# Mutating a minibinder against a phage protein

The target is a phage protein, or possibly one domain of it.

Target sequence: MIAETEAYKLLSKDKTLNELMDRLRGGLFKNGFKQGIFTYDIPDNPIDLRKIDLAPFMRINTTLDGPVDYADDEMLCNEQRITINFWCKTASESDQIAKCIDNILKKGGFERYTANEKPRYKDSDIDLLMNVRKYRYFDFY

Starting minibinder sequence: SSDEIAKIIIELLIIIVIYYIKKGNKKKARKYWRKLIRLVRKTPNLPREYKVRVNRITFAYRRLIRQ

All structures and outcomes here are computed rather than measured, so every statement about binding is a prediction.

## Round 1: R56->N

The mutation R56->N, in the binder's third helix, is predicted to impair binding relative to the starting design. Arginine donates a hydrogen bond to the backbone of target K106, whereas asparagine only grazes target G109, probably because it is too short to span the gap. The backbone hydrogen bonds from binder V40 and T43 to target Y141 also disappear. R56 stays.

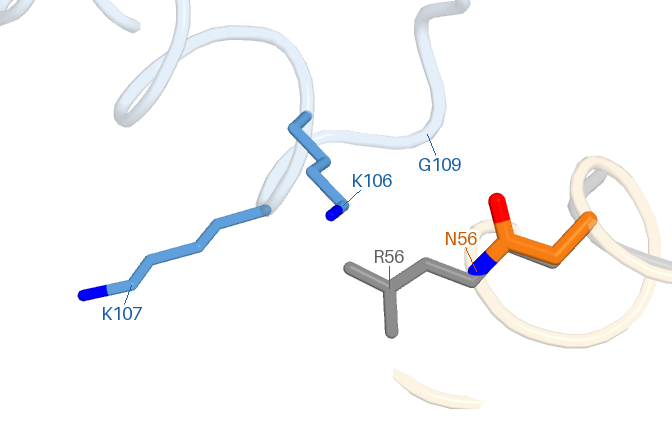
R56->N beside target K106, K107 and G109, with the old side chain in gray, the new one in orange and target residues in blue. In every panel, a dashed line is a polar contact in that particular model; the description keeps to bonds found in a majority of the models.

## Round 2: R48->V and N55->M

With R48->V and N55->M, both in helix 3, the design is expected to be a weaker binder than the starting one. Valine gives up the salt bridge to target E6. Methionine still lies against target G109 and Y137 and reaches F140, but it lacks the amide that bonded to the backbone of F138. Binder R41 also loses its hydrogen bond to target F140. This round cannot apportion the cost between the mutations, and neither is kept.

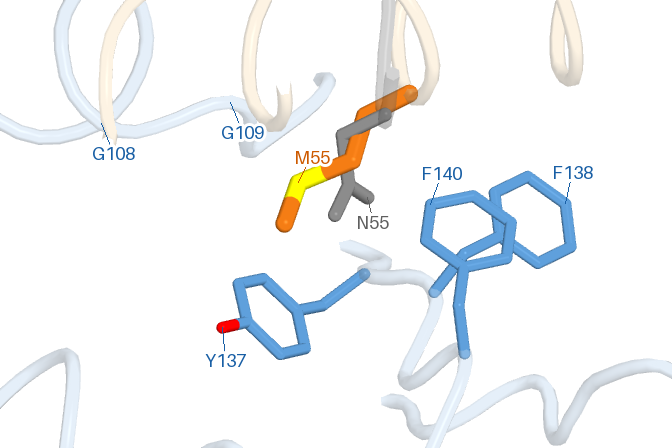
N55->M with target G109, Y137, F138 and F140.

## Round 3: N55->W

Introducing N55->W alone is predicted to impair binding severely. The original asparagine fits among target G109, Y137 and F138 and bonds to the F138 backbone. With tryptophan, the binder cannot be placed reliably, so there are no new contacts to interpret. The indole ring may simply be too large for the site, and the mutation is dropped.

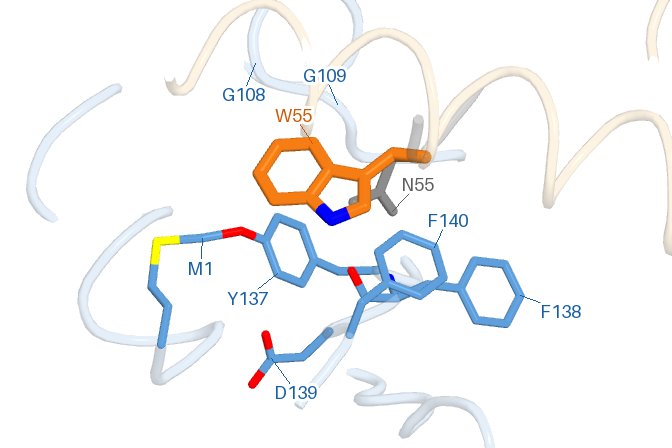
N55->W near target G109, Y137, F138 and F140.

## Round 4: F59->H

F59->H, one turn farther along helix 3, is predicted to improve binding. Phenylalanine rests against target E111, R136 and F138. Histidine preserves those contacts and adds hydrogen bonds to E111 and the backbone of G109. A compact ring with polar nitrogens appears to suit this partly charged surface better than a hydrocarbon ring does. The H59 variant becomes the best design so far.

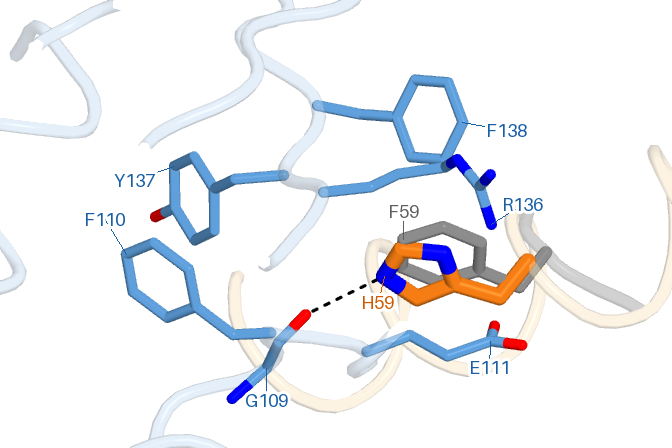
F59->H among target G109, E111, R136 and F138.

## Round 5: R48->K

Predicted binding is essentially unchanged by R48->K. Lysine retains the positive charge at this helix 3 position and forms the same salt bridge with target E6 that arginine does. The exchange brings no clear advantage, so the best design so far keeps R48.

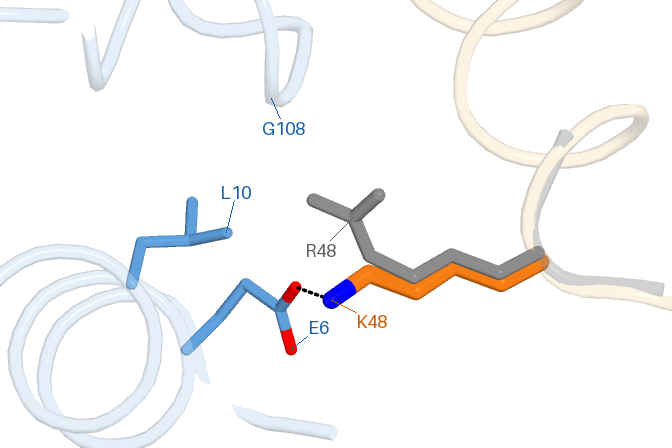
R48->K alongside target E6, L10 and G108.

## Round 6: I37->M and V52->M

Combining I37->M in helix 2 with V52->M in helix 3 is expected to give a much weaker binder. Each methionine touches the same target residues as its predecessor: L76 and F140 for position 37, and G108 for position 52. Those contacts do not explain the drop. Nearby, however, binder R41 loses its contact with target L76 and its hydrogen bond to F140. Replacing branched side chains with longer, flexible ones may disturb the fit, though neither mutation is tested alone. Both are discarded.

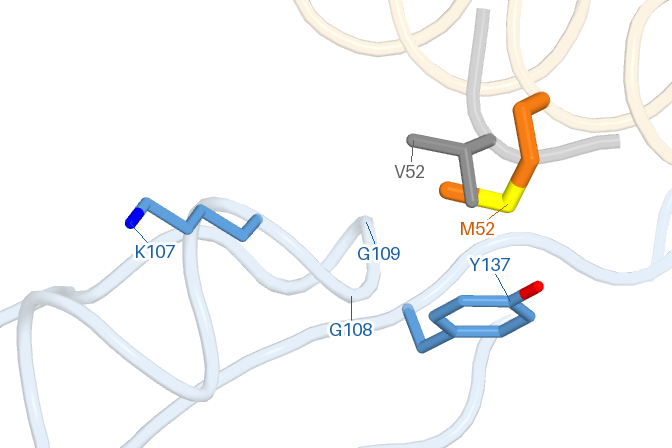
V52->M next to target K107, G108, G109 and Y137.

## Round 7: H59->M

H59->M is predicted to impair binding sharply. Methionine still covers target E111, R136 and F138 and even reaches F110, but histidine's hydrogen bonds to G109 and E111 are gone. A flexible thioether offers neither a flat ring nor a hydrogen bond donor, and the extra contact apparently cannot make up for that. H59 is retained.

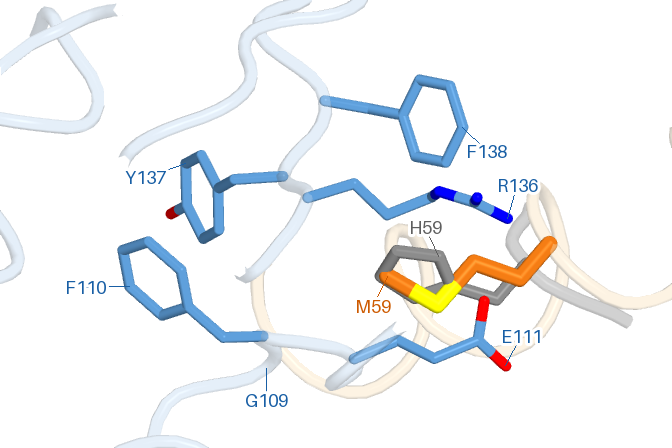
H59->M with target G109, F110, E111, R136 and F138.

## Round 8: T58->W and H59->N

The design carrying the adjacent mutations T58->W and H59->N is expected to be a far weaker binder. In the best design so far, the small T58 sits against target F138 and F140, while H59 bonds to target G109 and E111. The mutant yields no trustworthy arrangement of the complex. Crowding of the target's rings by tryptophan is plausible, but the histidine is lost at the same time. Neither change is carried forward.

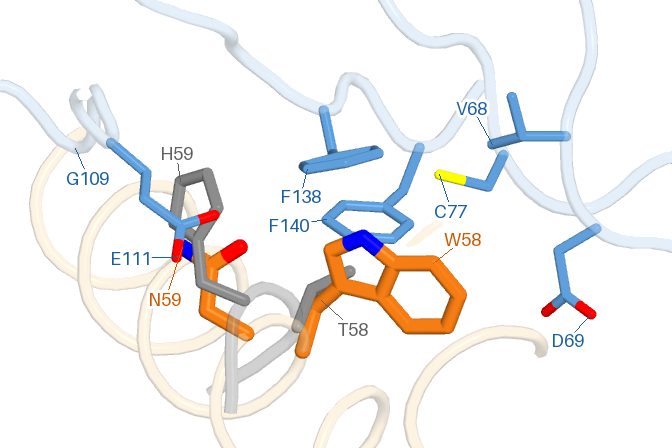
T58->W and H59->N near target V68, C77, E111, F138 and F140.

## Round 9: V40->L

V40->L, in helix 2, leaves predicted binding about where it was. Leucine touches target F140 as valine does, and binder N55 gains a contact with the same ring. Meanwhile, target Y141 loses its backbone hydrogen bonds with binder positions 40 and 43 and its contact with binder K51. This suggests that the links to Y141 are dispensable or easily offset. V40 remains.

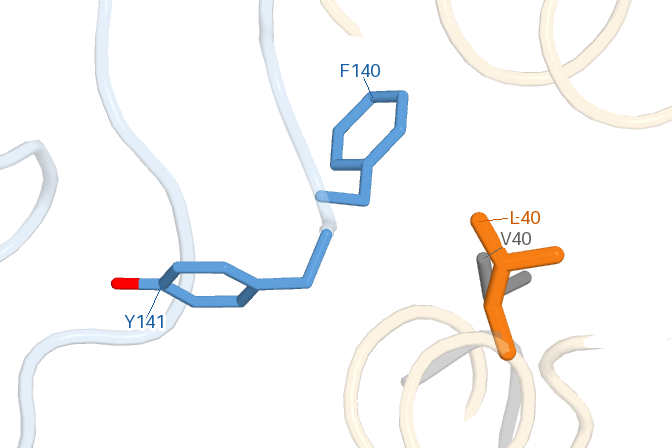
V40->L beside target F140 and Y141.

## Round 10: I37->W

A weaker binder is expected from I37->W. Isoleucine nestles against target L76 and F140, and tryptophan extends that footprint to C77, F138 and D139. Yet binder R41 parts from target L76, and binder V40 and T43 lose their bonds to target Y141. The large ring may gain its contacts at the expense of its neighbors' fit, so touching more of the target need not help. I37 is kept.

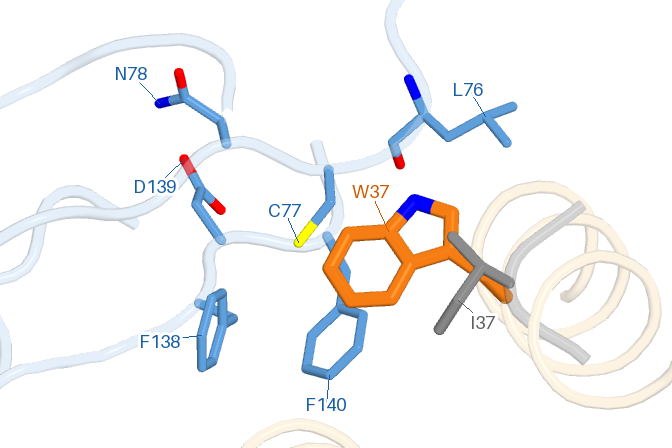
I37->W among target L76, C77, F138, D139 and F140.

## Round 11: H59->N

On its own, H59->N is predicted to impair binding, and it is not adopted. Asparagine stays against target E111 and F138 but loses R136 and reproduces none of histidine's hydrogen bonds. Polarity therefore seems insufficient without suitable reach and geometry. The decline is smaller than in round 8, which implies that T58->W adds a penalty in that pair.

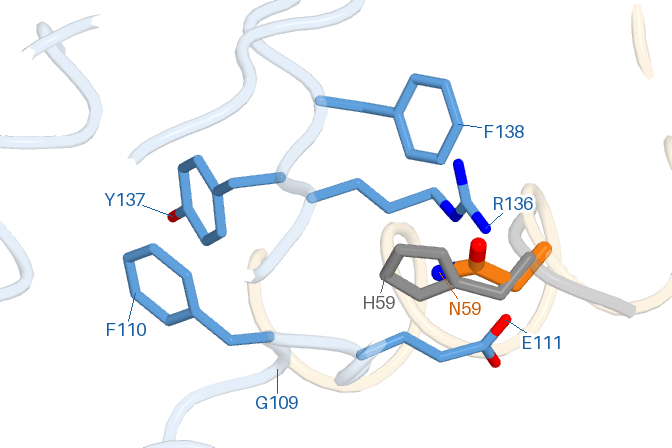
H59->N facing target G109, E111, R136 and F138.

## Round 12: R34->N and H59->Y

Together, R34->N in helix 2 and H59->Y in helix 3 are predicted to impair binding greatly. The shorter N34 keeps target L76 but loses A71. Tyrosine looks well connected, with hydrogen bonds to the backbones of target G109, E111 and R136, although binder V40 separates from target F140. The contacts do not readily explain so large a decline, and it cannot be assigned to either mutation. The pair is set aside.

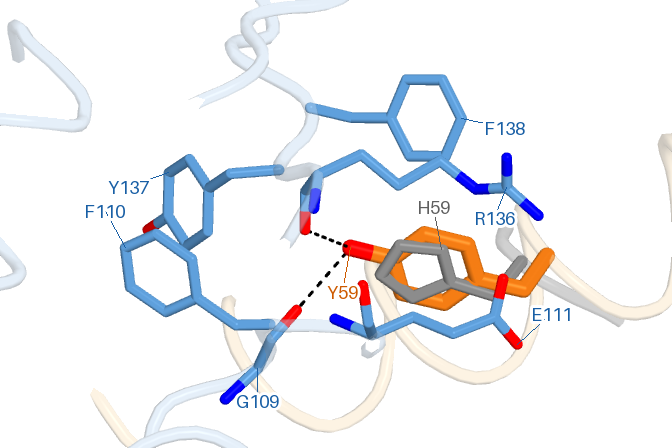
H59->Y with target G109, F110, E111, R136 and F138.

## Round 13: R34->M and R41->Y

Making R34->M and R41->Y in helix 2 is expected to produce a much weaker binder. R41 forms a salt bridge with target E74, bonds to the backbones of M75 and F140, and lies along L76 and F140. Tyrosine trades all of this for a contact with target Y141, while M34 keeps target A71 but loses L76. Loss of the R41 network is a likely contributor, though this round does not isolate it. Both arginines stay.

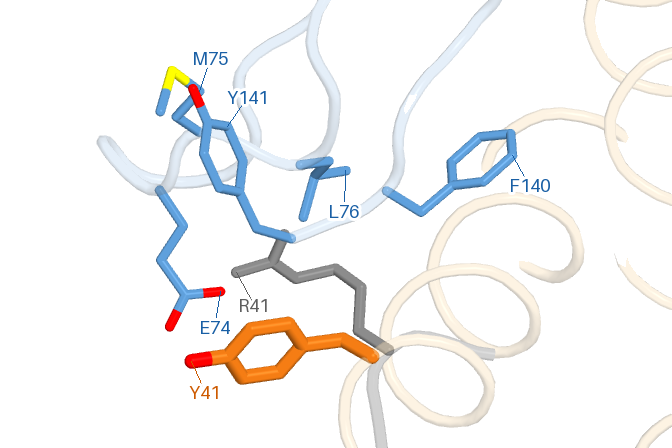
R41->Y near target E74, M75, L76, F140 and Y141.

## Round 14: V40->W

V40->W is predicted to impair binding. Tryptophan still meets target F140, but the neighboring binder R41 loses its hydrogen bond to that residue and its contact with target L76. A new salt bridge from binder K51 to target D139 does not rescue the design. The backbone bonds to target Y141 vanish too, but leucine loses them without penalty, so disturbance by the bulkier ring is the likelier cause. Valine is retained.

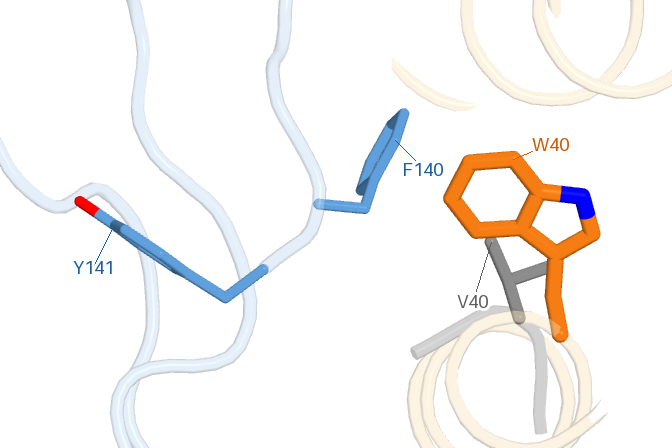
V40->W next to target F140 and Y141.

## Round 15: T43->M and R48->I

With T43->M in the loop between helices 2 and 3, and R48->I just beyond it, the design is expected to bind about as well as before. Position 43 bonds to target Y141 through its backbone, so methionine can preserve the link. Isoleucine only brushes target E6, suggesting that the salt bridge there matters little. That points toward N55->M as the costly change in round 2, without proving it. The best design so far is unchanged.

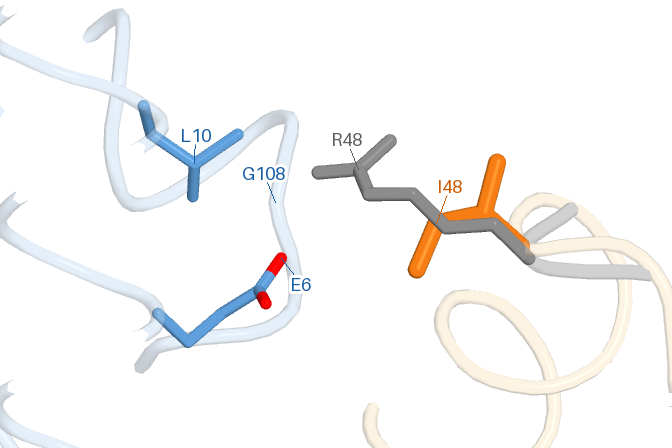
R48->I beside target E6, L10 and G108.

## Round 16: R41->A

The truncation R41->A is expected to make a weaker binder. Alanine touches only target Y141, giving up the salt bridge to E74, the hydrogen bonds to the M75 and F140 backbones, and the contacts along L76 and F140. Binder W33 also loses target L76. This single mutation supports the inference that arginine's long stem and charged tip help secure helix 2, and R41 is kept.

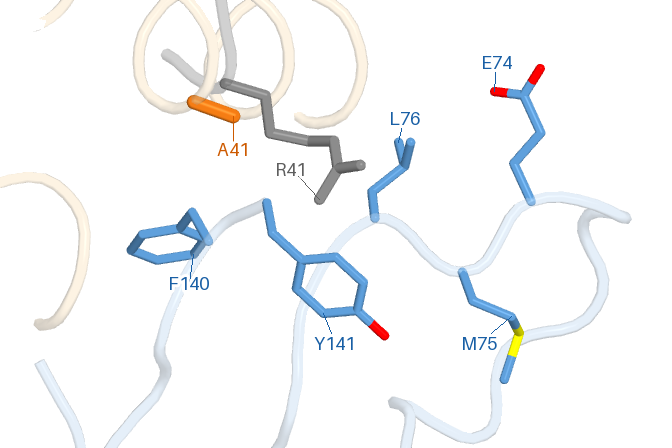
R41->A with target E74, M75, L76, F140 and Y141.

## Round 17: N55->Q and R62->F

The helix 3 pair N55->Q and R62->F is predicted to improve binding. Glutamine, an amide like asparagine, preserves the contacts with target G109, Y137 and F138 and the hydrogen bond to the F138 backbone. Phenylalanine surrenders arginine's salt bridge with target E79, keeps V68 and F138, and adds C77. An aromatic ring plausibly suits that nonpolar patch, but the gain can be credited only to the pair. It comes even though binder V40 loses target F140 and Y141, and binder R41 loses target L76. Both mutations join H59 in the best design so far.

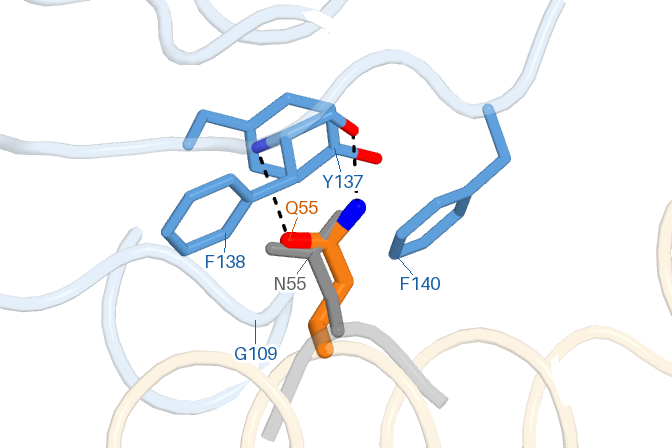
N55->Q among target G109, Y137, F138 and F140.

## Round 18: H59->W

In this new background, H59->W is expected to give a far weaker binder. Tryptophan contacts target E111, R136 and F138 as histidine does, but loses the hydrogen bond to the G109 backbone. Binder R66 is no longer close to the like charges of target R81 and R136, yet any relief seems outweighed by the missing bond or the larger ring. The mutation is rejected.

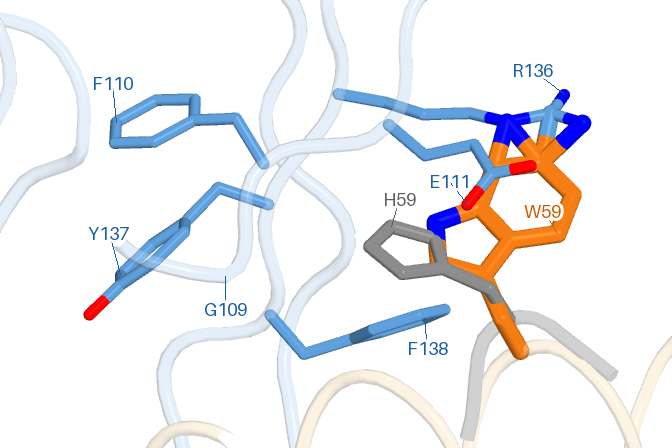
H59->W facing target G109, E111, R136 and F138.

## The design with F59->H, N55->Q and R62->F

The best design overall comes from round 17 and carries F59->H, N55->Q and R62->F. It is expected to be a much stronger binder than the starting design, and its interface is modelled with confidence.

Final sequence: SSDEIAKIIIELLIIIVIYYIKKGNKKKARKYWRKLIRLVRKTPNLPREYKVRVQRITHAYFRLIRQ

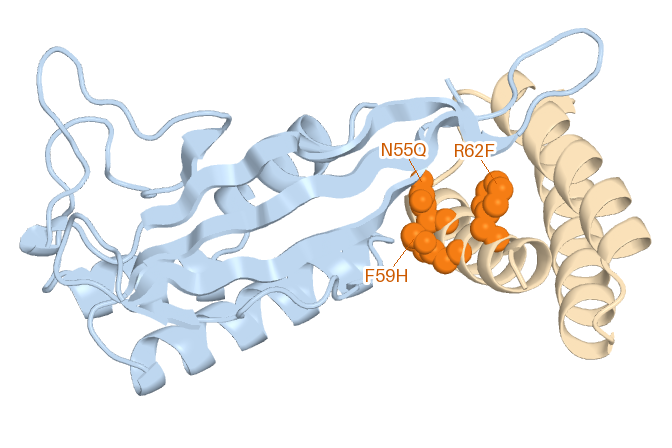
The whole final complex, with the target in pale blue, the binder in pale orange and the side chains of Q55, H59 and F62 as orange spheres.

## What this target wants from a binder

The predictions favor a binder whose second and third helices close around target F138 and F140, with polar side chains reaching the nearby target backbone. On helix 3, they favor an amide at position 55 for the backbone of target F138, arginine at 56 for that of K106, and histidine at 59 for that of G109. Phenylalanine at 62, against target V68, C77 and F138, is favored in combination with glutamine at 55. On helix 2, the preferred residues are arginine at 41, for target E74 and the F140 backbone, and isoleucine at 37, against target L76 and F140.

Binder positions 43 and 48 appear more tolerant, and position 40 accepts valine or leucine. The predictions disfavor tryptophan at 37, 40, 55 and 59, and probably at 58, where a small threonine fits. They also disfavor paired methionines at 37 and 52, and every tested replacement of R41, R56 or H59. Across this site, they favor side chains that fit the available space and keep well-placed hydrogen bonds over those that merely touch more of the target.